The target was RPABC1 from Dictyostelium discoideum, a subunit shared by DNA-directed RNA polymerases I, II and III. The site lay across strands bearing target residues Y46, V48 and Y58, bordered by a loop running from K50 to T54 and by helices carrying Y28, E29, D81 and R82 in the sequence below.

Target sequence: MEDINRLLQIRKTVLQMLSDREYIITAYEQEYPRESFVSRENLTMYCVKKDDPTDSIYVFFPDTPKVGVTQIKKYVDIMKDRQANRAIIVVQQNITPFAKQALAEFSQEKKITLEQFNEAELLVNITHHQLVPKHILLTKEEKLELLTRYKMKESQLPRIQTNDPVARYYGLSRGHVVKIVRPSETAGRYITYRLCV

The binder was a nanobody of 119 residues, numbered here sequentially rather than by an antibody scheme.

Starting nanobody: QVQLQESGGGLVQAGGSLRLSCAASGFTSNIYAMGWYRQAPGKEREFVAAIIDRDYITYADSVKGRFTISRDNAKNTVYLQMNSLKPEDTAVYYCAAIIRPPYLPRLYWGQGTQVTVSS

Every structure and outcome here came from a computational model, so the effects are plausible predictions that have not been checked by experiment. Each design was built on the best one so far, the incumbent, and compared with it.

## Design 1: R to P at position 100

In the nanobody's CDR3, R100 lay against target Y28 and formed a salt bridge with target E29. Changing it to P decreased predicted affinity.

Proline made no lasting contact, and binder L104 and P105 each lost an interaction with target R82. The cost may have come from this wider disturbance of the loop as much as from losing arginine's own contacts.

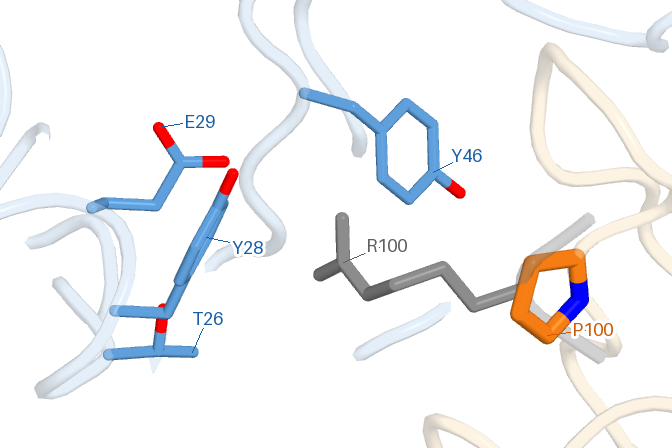
R to P at position 100, with the old side chain in gray, the new one in orange, and target T26, Y28, E29 and Y46 in blue. The close-ups each come from a single predicted structure, whose polar contacts are dashed; the description keeps to bonds found in a majority of the models.

## Design 2: R to F at position 100

The same arginine, partner to target Y28 and E29, next became F. Predicted affinity stayed about level, and the starting design remained the incumbent.

Phenylalanine kept the packing against Y28, while binder N30 and Y103 gained hydrogen bonds and a few other contacts disappeared. The salt bridge therefore seemed dispensable.

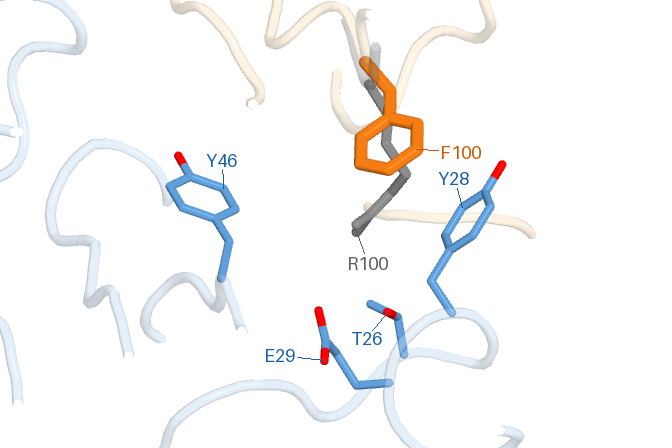
R to F at position 100, beside target T26, Y28, E29 and Y46.

## Design 3: Y to L at position 103

Y103 in CDR3 had no consistent contact with the target. Substituting L left predicted affinity essentially unchanged.

Leucine found no partner either, so exchanging one uncharged side chain for another probably mattered little here.

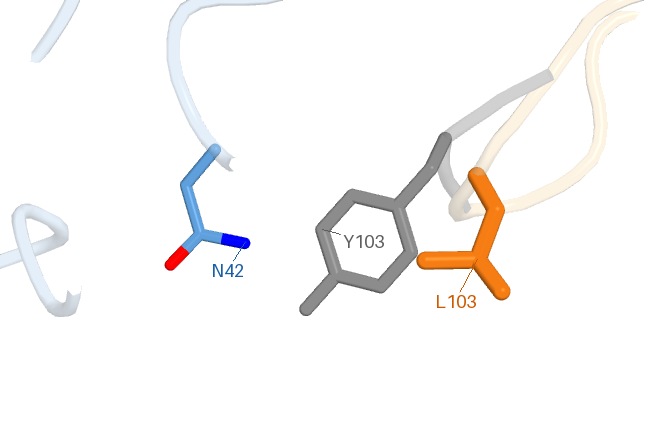
Y to L at position 103, near target N42.

## Design 4: L to N at position 107

L107 in CDR3, which only grazed target T54 and Q83, was replaced by N. The result was a decrease in predicted affinity.

Asparagine brushed target Y46, R82 and Q83. Farther away, binder Y32 lost its contact with target T26, and binder A50 and I52 lost theirs with target P53. Leucine may have helped seat the nanobody in a way that a polar amide could not.

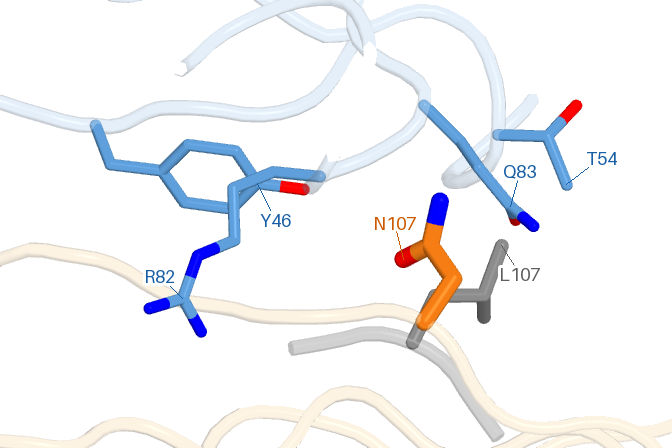
L to N at position 107, among target Y46, T54, R82 and Q83.

## Design 5: R to W at position 106

R106 in CDR3 formed a salt bridge with target D81 while resting against the similarly charged target R82. Predicted affinity fell when it became W.

Tryptophan still leaned on R82 but could not pair with D81, and binder Y37, F47 and A50 each lost a contact with the target loop. Removing the charge repulsion apparently did not make up for the lost attraction.

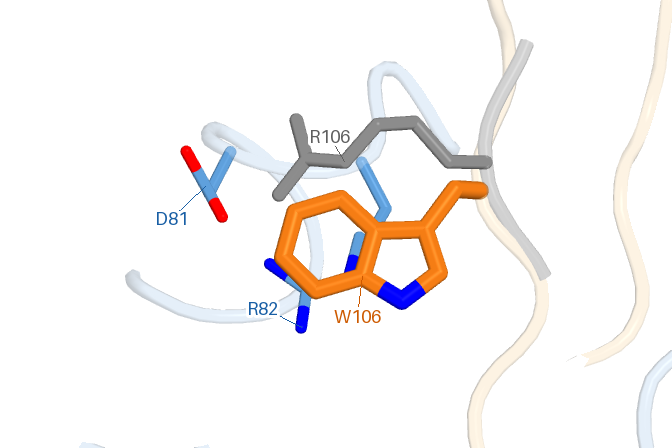
R to W at position 106, with target D81 and R82.

## Design 6: Positions 53, 101 and 106

Three substitutions came together: D to G at position 53, P to I at position 101, and R to K at position 106. D53 in CDR2 had touched target T26 and hydrogen-bonded to the backbone of target A27. P101 had skimmed target R82, and R106 had paired with target D81 beside it. Predicted affinity increased greatly, making this the new incumbent.

G53 hardly reached T26, while the backbone of I101 gained a hydrogen bond to R82. K106 kept the salt bridge and the packing without bringing its charge close to R82. Reduced repulsion and the new hydrogen bond could both have helped, but this design alone could not apportion the credit.

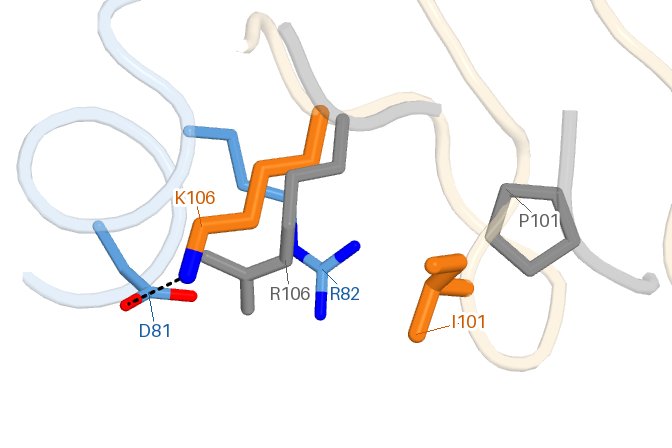
R to K at position 106 and P to I at position 101, with target D81 and R82.

## Design 7: Y to R at position 103

Binder Y103, still without a regular partner, was changed to R. Predicted affinity rose, and the substitution was carried forward.

Arginine made only glancing contact with target N42, so the contacts did not explain the gain. Attraction to nearby target E41 was one possibility, since neither tyrosine nor leucine offered a positive charge.

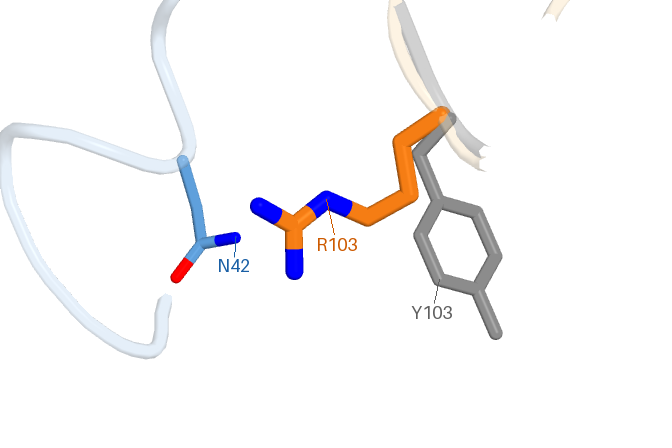
Y to R at position 103, near target N42.

## Design 8: Positions 100, 104 and 106

This design combined R to L at position 100, L to G at position 104, and K to P at position 106. R100 had engaged target Y28 and E29, L104 had nestled against target T44, Y58 and R82, and K106 had met target D81 and R82. A large decrease in predicted affinity followed.

The model could no longer place the nanobody reliably, leaving its new contacts uncertain. Removing a hydrophobic anchor and two salt bridges while altering backbone flexibility probably asked too much of CDR3, though no single substitution could be blamed.

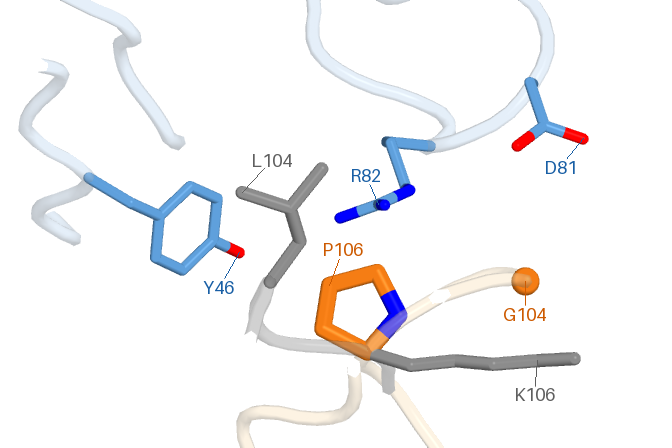
L to G at position 104 and K to P at position 106, with the old binder overlaid on the new pose near target Y46, D81 and R82.

## Design 9: Y to F at position 32

Y32 in CDR1 sat against target T26, Y46 and V48. With F in its place, predicted affinity held roughly steady, and the incumbent stayed.

Phenylalanine kept all three contacts, suggesting that the ring mattered more than the hydroxyl. Elsewhere, binder R103 gained a salt bridge to target E41 as binder R100 lost its bridge to target E29.

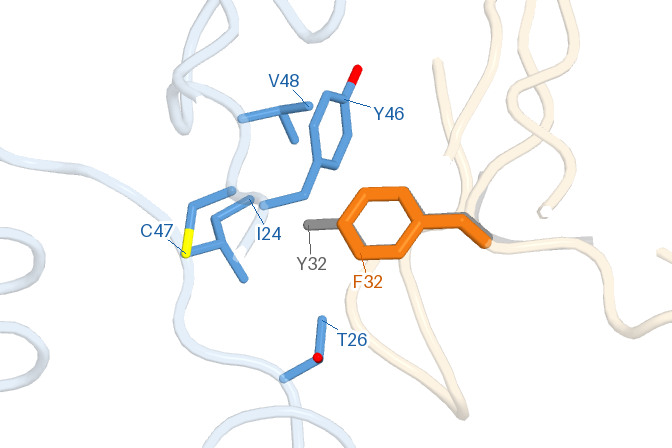
Y to F at position 32, among target I24, T26, Y46, C47 and V48.

## Design 10: I to V at position 52

I52 in CDR2, which touched target I24, V48 and P53, was shortened to V. Predicted affinity increased slightly, and this design became the incumbent.

Valine held the same three partners, and binder A50 regained a contact with P53 that had been lost in design 6. The smaller side chain may have let this hydrophobic patch fit more closely.

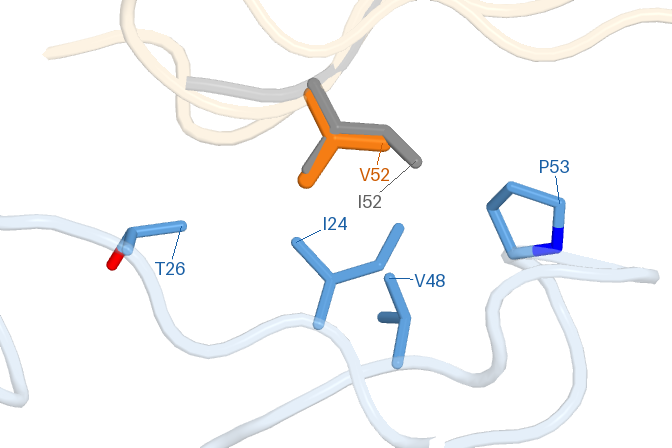
I to V at position 52, with target I24, T26, V48 and P53.

## Design 11: Positions 32, 102 and 106

The substitutions were Y to F at position 32, P to G at position 102, and K to E at position 106. Y32 had covered target T26, Y46 and V48, P102 had brushed target R82, and K106 had paired with target D81. Predicted affinity decreased sharply.

F32 kept its contacts, G102 grazed target Y28, and E106 formed a salt bridge with R82 instead of D81. Binder I101 and L107 lost backbone hydrogen bonds to target R82 and Q83, respectively. Because F32 had been tolerated alone, the likelier causes were a looser loop, the reversed charge, or both.

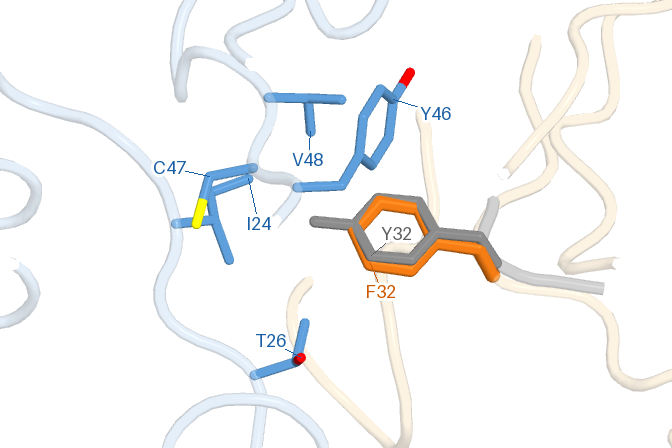
Y to F at position 32, beside target I24, T26, Y46, C47 and V48.

## Design 12: K to R at position 106

Binder K106, which bridged to target D81 and lay along target R82, was returned to R. This lowered predicted affinity.

Arginine kept the salt bridge and added a hydrogen bond to the D81 backbone, but its charge again came close to R82. Binder L104 also lost its packing against target Y58 and R82. Lysine's smaller charged group probably suited this spot better, which supported a role for it in design 6.

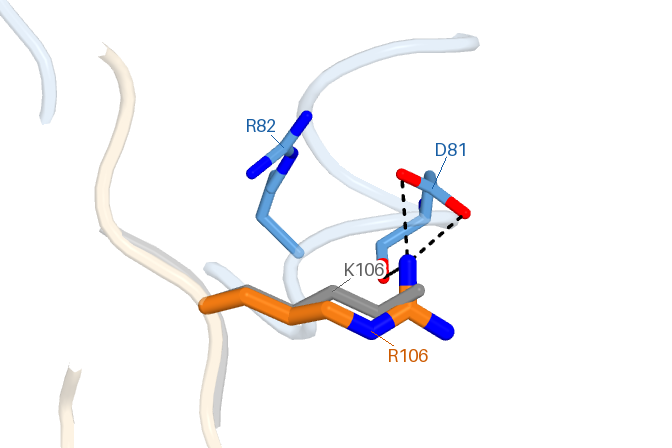
K to R at position 106, with target D81 and R82.

## Design 13: R to P at position 100

Binder R100, still in contact with target Y28 and E29, was changed to P in the current incumbent. Predicted affinity barely moved, and the substitution was not kept.

As in design 1, proline had no stable partner, but this time no other contacts were lost. The intervening substitutions may have made the loop less dependent on position 100.

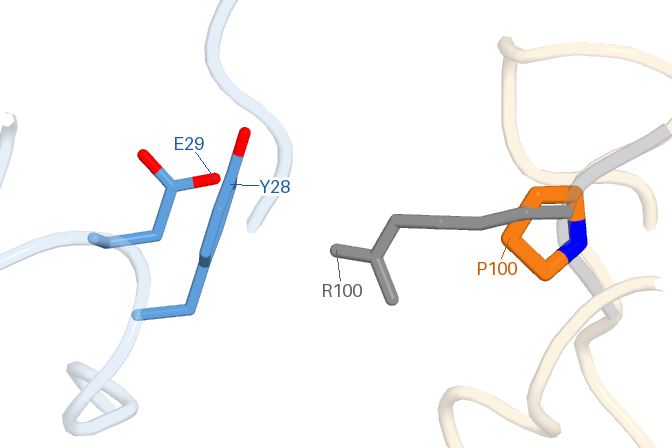
R to P at position 100, near target Y28 and E29.

## Design 14: P to W at position 105

P105 in CDR3 rested against target Y46 and Y58, with a hydrogen bond from its backbone to Y58. Replacing it with W made little difference to predicted affinity.

Tryptophan preserved those interactions, while binder L104 and K106 each lost a packing contact. The extra bulk appeared to be tolerated without adding anything useful.

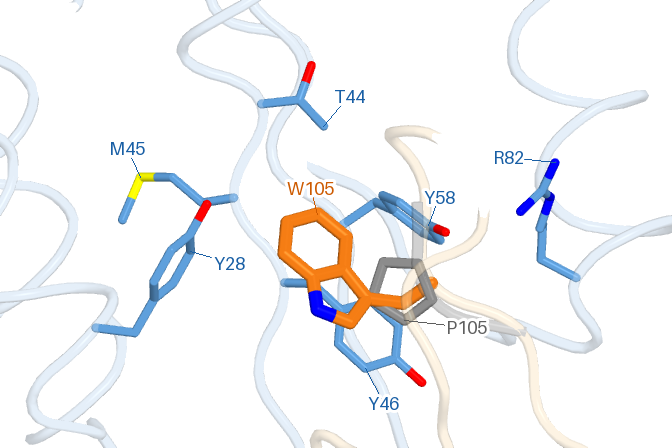
P to W at position 105, among target Y28, T44, M45, Y46, Y58 and R82.

## What the predictions favored

Design 10 was the best overall, with predicted affinity far above that of the start. It carried I to V at position 52, D to G at position 53, P to I at position 101, Y to R at position 103, and R to K at position 106.

Final nanobody: QVQLQESGGGLVQAGGSLRLSCAASGFTSNIYAMGWYRQAPGKEREFVAAIVGRDYITYADSVKGRFTISRDNAKNTVYLQMNSLKPEDTAVYYCAAIIRIPRLPKLYWGQGTQVTVSS

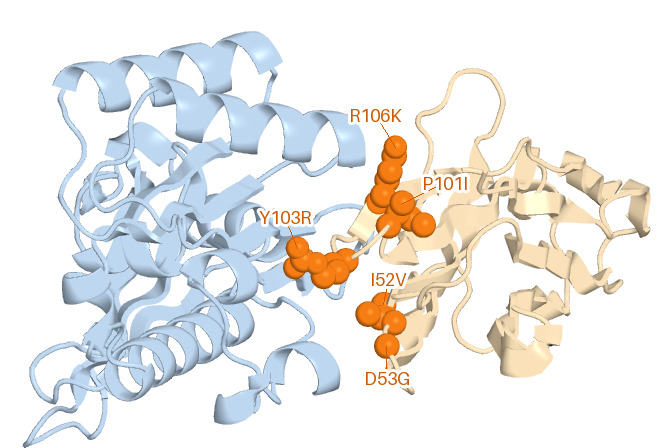
The final complex, with the target in pale blue, the binder in pale orange, and side chains that differ from the start as orange spheres.

The predictions favored an aromatic ring at binder position 32 over target T26, Y46 and V48, and a compact hydrophobic residue at 52 against target I24, V48 and P53. Framework residues Y37, F47 and W109 held the target loop from D51 to T54, although they were never varied.

In CDR3, binder L104 and P105 covered the surface around target Y58, and the backbones of I101, L104, P105 and L107 supplied hydrogen bonds. The model preferred lysine at 106 to pair with target D81, arginine at 103, and leucine over asparagine at 107. Position 105 accepted P or W, and position 100 accepted R or F, with proline tolerated only in the later background.

The predictions argued against placing arginine at 106 beside target R82, giving up the salt bridge to target D81, or combining new glycines in CDR3 with the loss of that lysine.